A minibinder against a Bacteroidota nucleotidyl transferase domain

The starting design is a 75-residue helical minibinder that lays its third helix across its target, a polymerase nucleotidyl transferase domain-containing protein from Bacteroidota. All structures and outcomes here are computed predictions, and none has been measured.

Target sequence: MRNLIIFDLDKTCLMTNDNSNTFSIIREIVSRILPNSKILLFGSRARKDYSDDSDYDFLIITRETIDIRKKRTLKSVLRKELAQLKIPADILIQSEEEIISKKEITGHILRHVLREGVAL

Starting binder: QDFFDIYSFRDLRIIRREIARLRSRSSDPEFRRLLSRAMRAIDEILRAGGRDTRRARRRFMYLLDDIYDWLDQLQ

Here is the predicted structure of the unmutated complex.
């Protein structure tokens, strides 16, 4: 049975310590800019089949749906701060409600996140 | 692979056409830029015959998520 799209991060598991310093930096920056959110790493970094120049892929899960223009600003701010710390990243920001509505769309990037995502 | 099992080249050409139609009807410059970027990603995939297009395919999928957000939040 596939898991529901809302992770219970308190019960998910102990996180790997691979790139643990980098993940601590990511958690710190995200918690400051988007407090009370959850972070899933996905893509090649989560699968551990990355090259040194691979981007990090994150889904940030928010409680409330964020206006599209504010999402754009938040992604830009997050990307810039992480880039200054040599962490090239691409970011999805989705509320719990948005994930529910999008998870069944064939080919949607959220299917990759839900299949392989790792809680940070 | 999984991407081309979902999006054949024919599907990508259809999607590109639909994105172009959305762009022609939109006056919002930010949405128009997003749609143009998605069309360029499709063009890169089609031009390369699908081979060695992992980055373009990844970019297309992120851009699609943004397009869905715009469509959901436009009335």
């Amino acid at each position: 049975m596939r898991n529901l799209i809302i992770f219970d991060l308190d019960k998910t598991c102990l996180m790997t310590n691979d790139n643990s310093n980098t993940f601590s930096i990511i958690r710190e920056i995200v918690s400051r800019i988007l407090p009370n959110s959850k972070i899933l790493l996905f893509g090649s970094r989560a699968r551990k089949d990355y090259s040194d120049d691979s981007d990090y892929d994150f889904l940030i899960i928010t409680r409330e749906t964020i206006d599209i223009r504010k999402k754009r600003t938040l992604k830009s701010v997050l990307r810039k701060e992480l880039a200054q710390l040599k962490i090239p990243a691409d970011i999805l920001i989705q509320s719990e409600e948005e994930i529910i509505s999008k998870k069944e769309i064939t080919g949607h990037i959220l299917r990759h996140v839900l299949r392989e995502g790792v809680a940070l | 692979q999984d991407f081309f099992d979902i999006y054949s080249f024919r599907d990508l050409r259809i999607i590109r056409r639909e994105i172009a139609r959305l762009r022609s009807r939109s006056s919002d410059p930010e949405f128009r830029r997003l749609l143009s970027r998605a069309m360029r990603a499709i063009d890169e995939i089609l031009r390369a015959g699908g081979r060695d297009t992992r980055r373009a395919r990844r970019r297309f999928m992120y851009l699609l998520d943004d397009i869905y957000d715009w469509l959901d939040q436009l009335q």

Early in helix 3, binder Arg58 and Tyr62 meet an acidic patch formed by target Asp55, Asp57 and Asp90. Further along, binder Asp65, Asp66 and Asp69 face target lysines, while binder Trp70 and Gln73 rest on target Ile68. The binder's N-terminal loop touches target Gly107, and binder Asp28 and Glu30 pair with target Arg69. Each mutant is made from the best design so far, the template, and judged against it. Target residues are always marked as such, and the rest belong to the binder.

1. Tyr62Lys replaces a helix 3 ring that hydrogen-bonds to target Asp57 and lies against target Asp90, Leu92 and Ile109. The mutant comes out far behind in the prediction. It cannot be placed on the target with confidence, so there are no new contacts to read. A positive charge might seem suited to the aspartates, but it apparently cannot stand in for the ring and its hydroxyl.

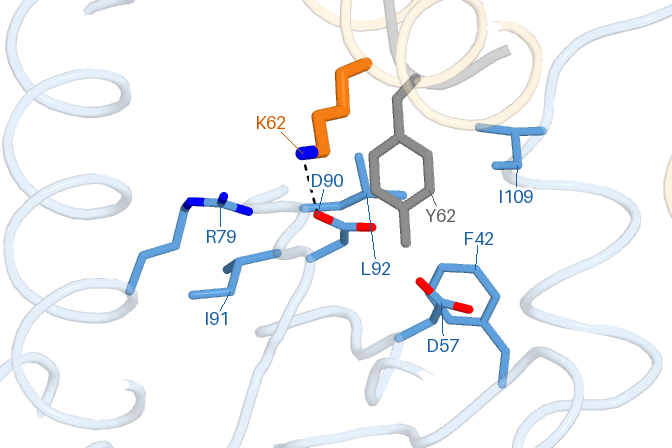
Tyr62Lys near target Asp57, Asp90, Leu92 and Ile109, with the old side chain gray, the new one orange and target residues blue. Throughout, dashed lines are the polar contacts of just the one model drawn; the discussion ignores those that don't recur across predictions.

2. Met61Asn puts a short amide in place of a helix 3 methionine that leans on target Ile109. This one comes out ahead in the prediction and becomes the template. Asn61 still touches target Ile109, though Tyr62 no longer does. In the N-terminal loop, Phe3 gains packing against target Phe42 and Gly43, and the Gln1 backbone bonds to target Arg47. The smaller residue probably leaves room for that loop to settle.

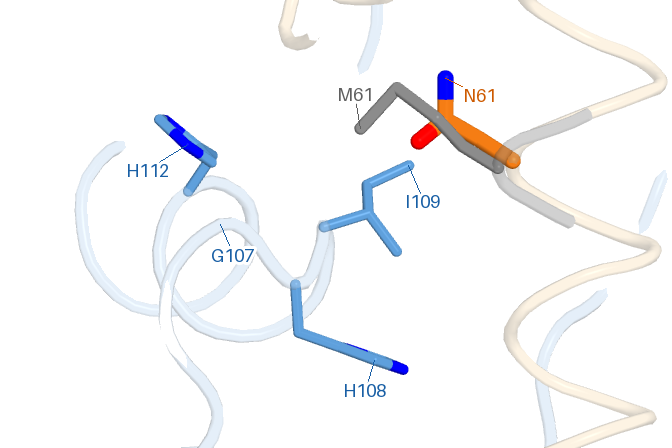
Met61Asn beside target Gly107, His108, Ile109 and His112.

3. Asp65Tyr changes a mid-helix residue that touches target Leu92, hydrogen-bonds to target Gln94 and His108, and forms a salt bridge with target Lys102. In the prediction it falls far behind. The tyrosine reaches target Ile109 and Leu110 and keeps a bond to target Gln94, but the other polar links go, and Phe3 loses some packing. The ring may be too bulky to fit without disturbing its neighbours.

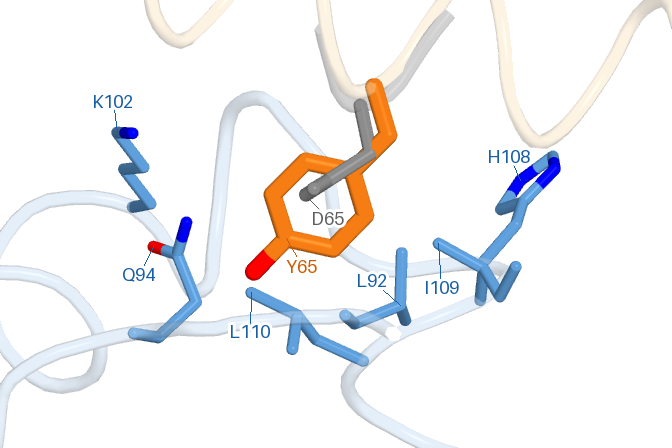
Asp65Tyr among target Leu92, Gln94, Lys102, His108, Ile109 and Leu110.

4. Tyr62Phe removes only the hydroxyl from a residue that now bonds to target Asp57 and the backbone of target Asp90. The swap comes out behind in the prediction. Phenylalanine still nestles against target Phe42, Asp57 and Asp90 through Leu92, but it makes neither hydrogen bond, which is the likely cost.

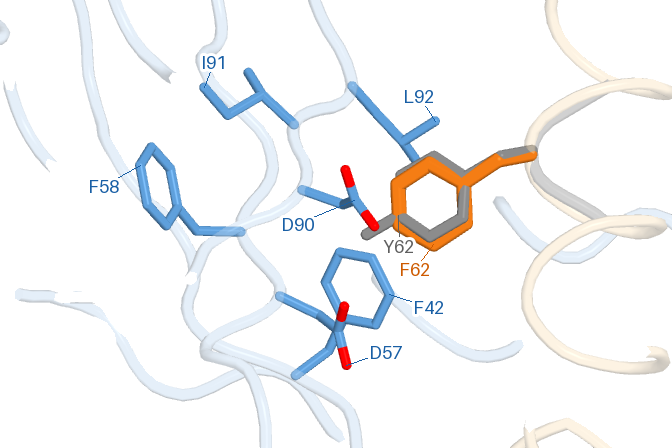
Tyr62Phe with target Phe42, Asp57, Asp90, Ile91 and Leu92.

5. Arg58Pro exchanges the arginine that forms salt bridges with target Asp55, Asp57 and Asp90. The prediction puts it far behind the template. Proline makes no lasting contact with the target, and Asn61 parts from target Ile109. Losing the charge pairing is a plausible cause, although proline may also distort the helix, and this mutant cannot separate the two.

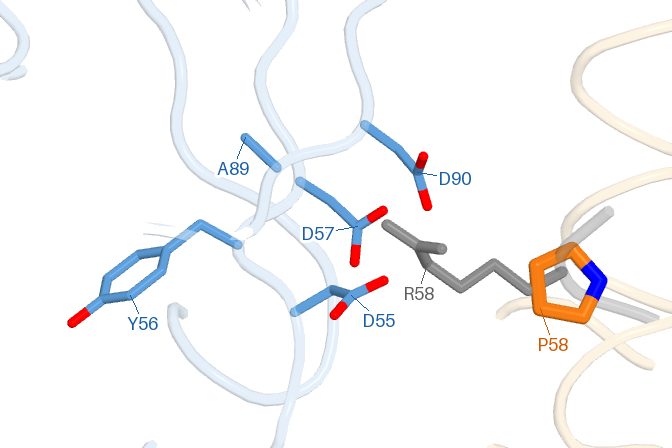
Arg58Pro opposite target Asp55, Asp57 and Asp90.

6. Ile6Val trims one carbon from an N-terminal loop residue resting on target Gly107, Ile109 and His112. The mutant ends up behind in the prediction. Valine reaches only target Gly107, and both Gln1 and Phe3 let go of target Arg47. Isoleucine's extra length seems to help seat the loop.

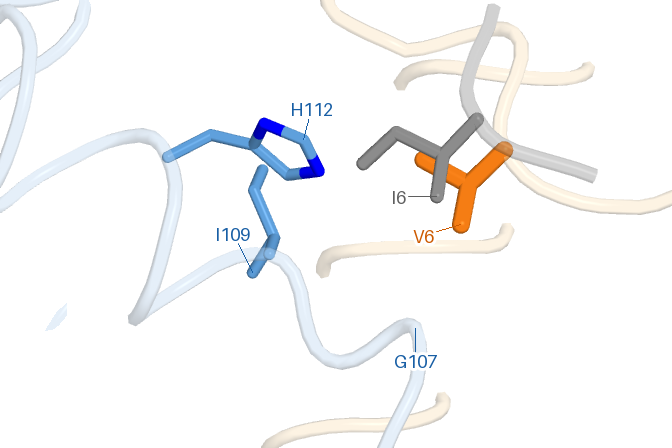
Ile6Val next to target Gly107, Ile109 and His112.

7. Arg58Thr puts a small, neutral side chain where arginine pairs with the target's aspartate cluster. It comes out far behind in the prediction. Threonine finds no stable partner, and some N-terminal contacts slip. Since a large loss appears without proline too, the missing long, positive side chain is probably the common cause.

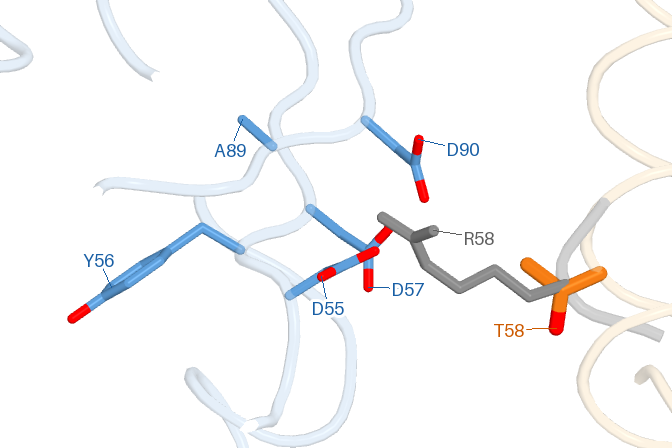
Arg58Thr opposite target Asp55, Asp57 and Asp90.

8. Tyr68Lys replaces the helix 3 ring that lies on target Ile105 and His108. The result is far behind in the prediction, with no reliable placement of the binder. Lysine lacks the flat packing surface, and its charge may be unwelcome near target Lys71 and Lys102, though no trustworthy contacts are available to check either idea.

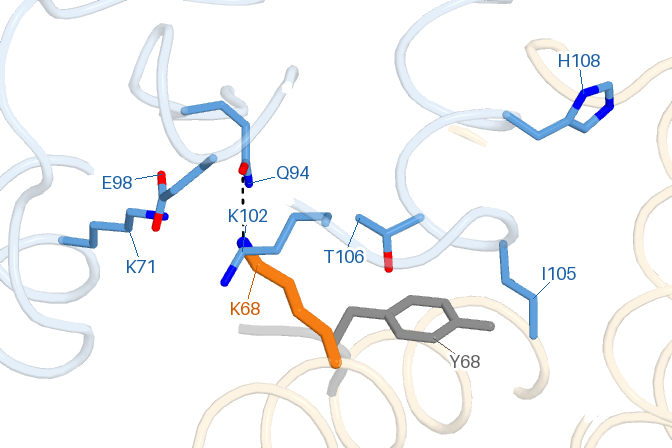
Tyr68Lys near target Lys71, Lys102, Ile105 and His108.

9. Gln73Asn shortens an amide near the end of helix 3 that bonds to target Glu98 and to the backbone of target Ile66 and Ile68. This mutant lands behind in the prediction. Asparagine still touches target Ile68 but makes none of those hydrogen bonds, presumably because the same chemical group now falls short of its partners.

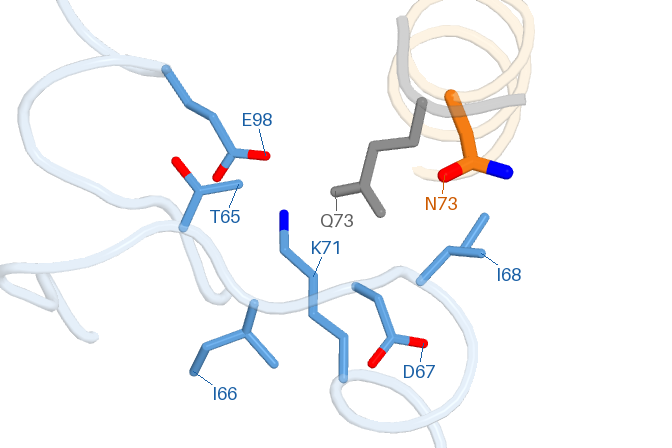
Gln73Asn with target Ile66, Asp67, Ile68 and Glu98.

10. Asp65Asn neutralises the aspartate that pairs with target Lys102 and bonds to target Gln94 and His108. It comes out ahead in the prediction, so the template now carries both Asn61 and Asn65. The new residue keeps its packing against target Leu92 and His108 but drops the polar links, while Asp69 picks up a bond to target Gln94. The contacts do not fully explain the gain. Perhaps a neutral amide is easier to bury beside a leucine than a charge is.

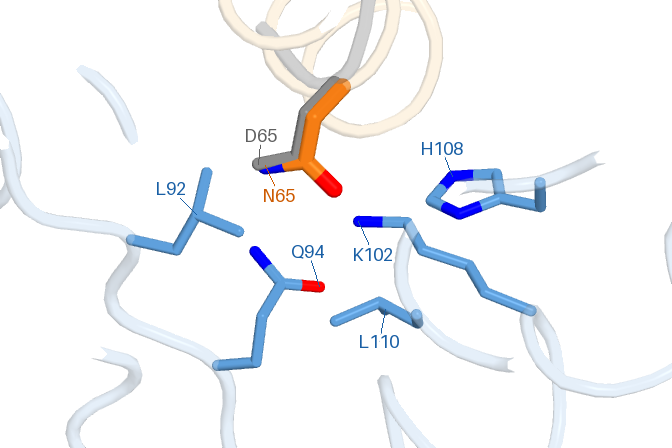
Asp65Asn among target Leu92, Gln94, Lys102 and His108.

11. Asn61Met restores the original methionine where asparagine now only grazes target Ile109. The reversal comes out behind in the prediction. Met61, Tyr62 and Asn65 all press against target Ile109, but Phe3 leaves target Phe42 and Gly43, and Gln1 loses target Arg47. This mirrors the second mutant and suggests that the helix and the N-terminal loop compete for space here.

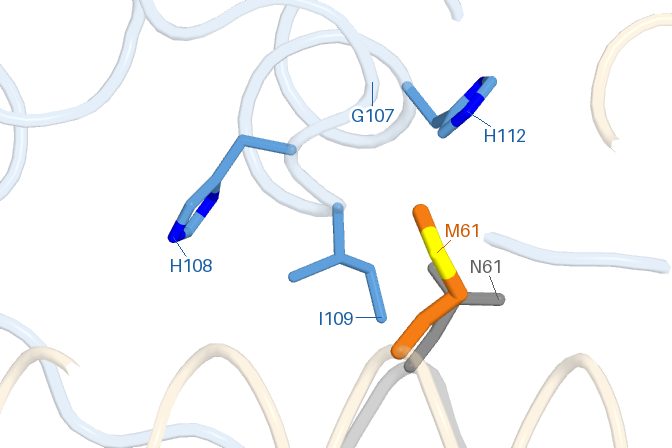
Asn61Met beside target Gly107, His108, Ile109 and His112.

12. Gln73Glu puts an acid of the same length in place of the amide that bonds to the target backbone and target Glu98. In the prediction, it trails behind the template. Glutamate keeps the backbone bond to target Ile68, loses those to target Ile66 and Glu98, and sits close to the negative target Asp67. The site appears to want a hydrogen-bond donor as well as an acceptor, without added negative charge.

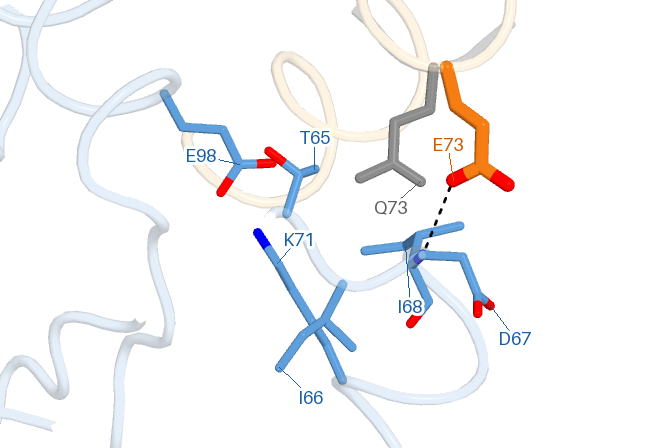
Gln73Glu with target Ile66, Asp67, Ile68 and Glu98.

13. Asp69Glu lengthens a helix 3 acid that bridges target Lys71 and Lys102 and bonds to target Gln94. The swap comes out far behind in the prediction. Glutamate holds target Lys71 and Gln94 and touches target Ile68, but loses target Lys102. Tyr68 also leaves target Ile105, and Ile6 leaves target Gly107. The shorter acid probably fits between the lysines, whereas the longer one nudges the binder out of position.

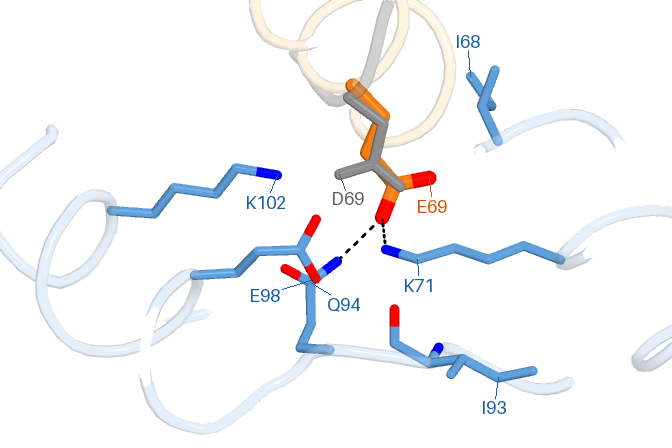
Asp69Glu near target Ile68, Lys71, Gln94, Glu98 and Lys102.

14. Thr53Asn alters a residue in the loop before helix 3 that has no persistent contact with the target. The prediction places this mutant behind. Asparagine has no such contact either, so the interface does not explain the result. An effect on the binder's own loop shape is possible.

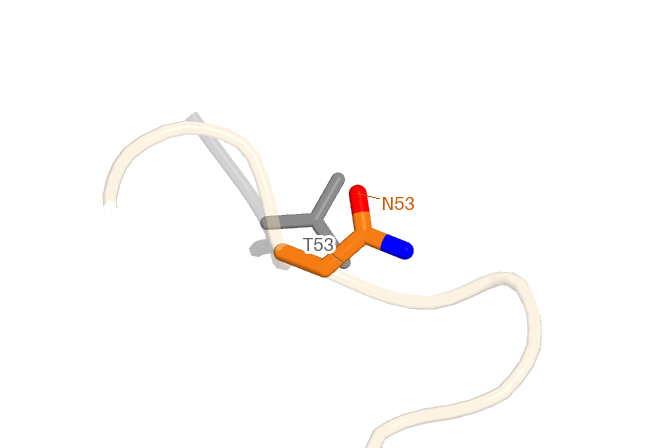
Thr53Asn, with no target residue near enough to be drawn.

15. Tyr62Trp enlarges the ring that sits against target Phe42, Ile91 and Leu92 and bonds to target Asp57 and the backbone of target Asp90. It falls far behind in the prediction. Tryptophan keeps the packing and adds target Ile109, but both hydrogen bonds vanish, and Phe3 loses target Gly43 and Arg47. The larger ring likely crowds the N-terminal loop on top of lacking the hydroxyl.

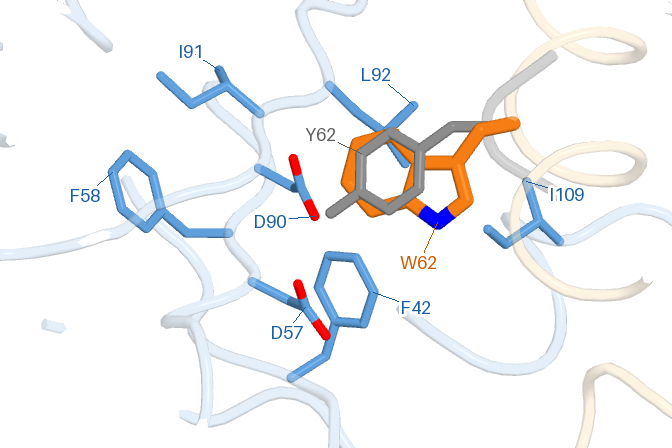
Tyr62Trp with target Phe42, Asp57, Asp90, Leu92 and Ile109.

16. Tyr62Ile puts a branched aliphatic side chain in the same site, where tyrosine spans target Phe42, Asp57 and Asp90 through Leu92. This mutant also comes out far behind in the prediction. Isoleucine touches only target Asp90 and Leu92, and Gln1, Phe3 and Phe4 each lose a contact. Hydrophobicity alone seems insufficient without tyrosine's reach and polar tip.

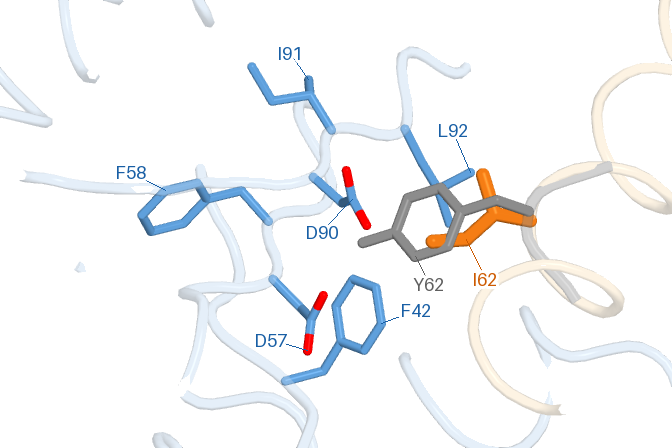
Tyr62Ile with target Phe42, Asp57, Asp90, Ile91 and Leu92.

17. Tyr7Glu replaces an N-terminal loop tyrosine that lies on target Gly107 and bonds to its backbone. The mutant is behind in the prediction. Glutamate makes no sustained contact, and Phe3 slips from target Arg47 and Val113. Glycine leaves its backbone open for a flat ring to cover, and that contact probably helps hold the binder's loop down.

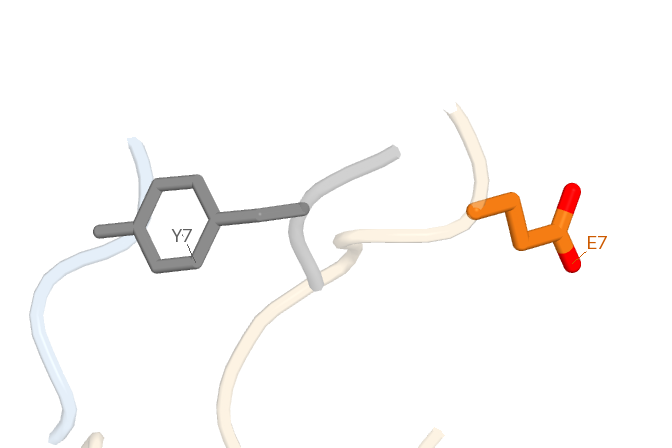
Tyr7Glu, with the old binder laid onto the new pose and no target residue near enough to be drawn.

18. Asn61Asp adds a negative charge, with little change in size, to the residue that just brushes target Ile109. It comes out behind in the prediction. Asp61 and Tyr62 now both lie against target Ile109, while Gln1 and Phe3 lose target Arg47 and Phe3 also loses target Gly43. Small size is apparently not enough, and a charge beside this hydrophobic spot may unsettle the loop.

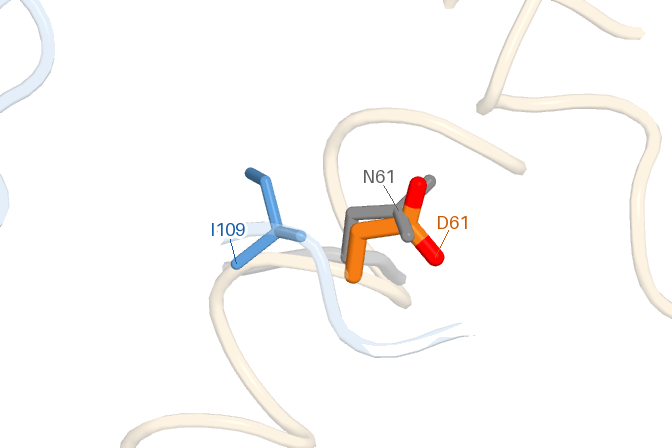
Asn61Asp beside target Ile109.

The best design is the tenth mutant, which carries Met61Asn and Asp65Asn. It comes out far ahead of the starting design in the prediction, and its interface is modelled with confidence.

Final binder: QDFFDIYSFRDLRIIRREIARLRSRSSDPEFRRLLSRAMRAIDEILRAGGRDTRRARRRFNYLLNDIYDWLDQLQ

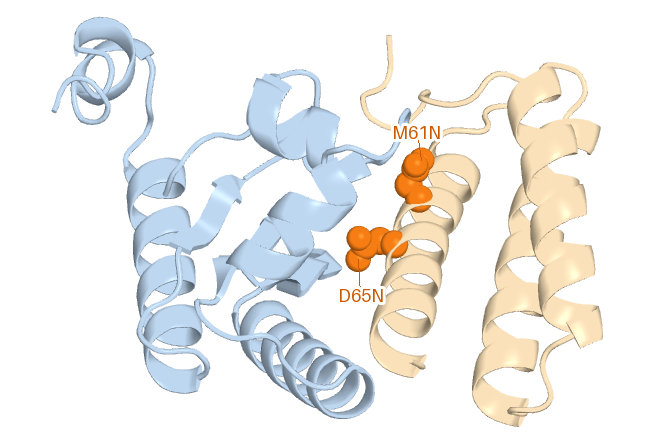
The whole final complex, with the target pale blue, the binder pale orange and the side chains changed by Met61Asn and Asp65Asn as orange spheres.

Against this target, the predictions favor a helix carrying Arg58 for the target's aspartate cluster, Tyr62 with both ring and hydroxyl beside it, Tyr68 against target Ile105 and His108, and the short Asp69 between target Lys71 and Lys102. Near the helix end they prefer Gln73, a neutral amide long enough to bond to the target backbone.

At binder positions 61 and 65 they favor small, neutral asparagine. At 61 this seems to let the N-terminal loop lie down, with Phe3 against target Phe42, Gly43 and Ile109, supported by Ile6 and Tyr7 around target Gly107. Phe3 itself is never swapped, so its role is inferred from contacts.

The predictions disfavor bulk or negative charge at 61 and 65, changes in reach at 6, 69 and 73, an acid at 7 or 73, and loss of Arg58 or the interface tyrosines. Extra helix packing on target Ile109 is also a poor bargain in these models, since it repeatedly comes with lost contacts in the binder's N-terminal loop.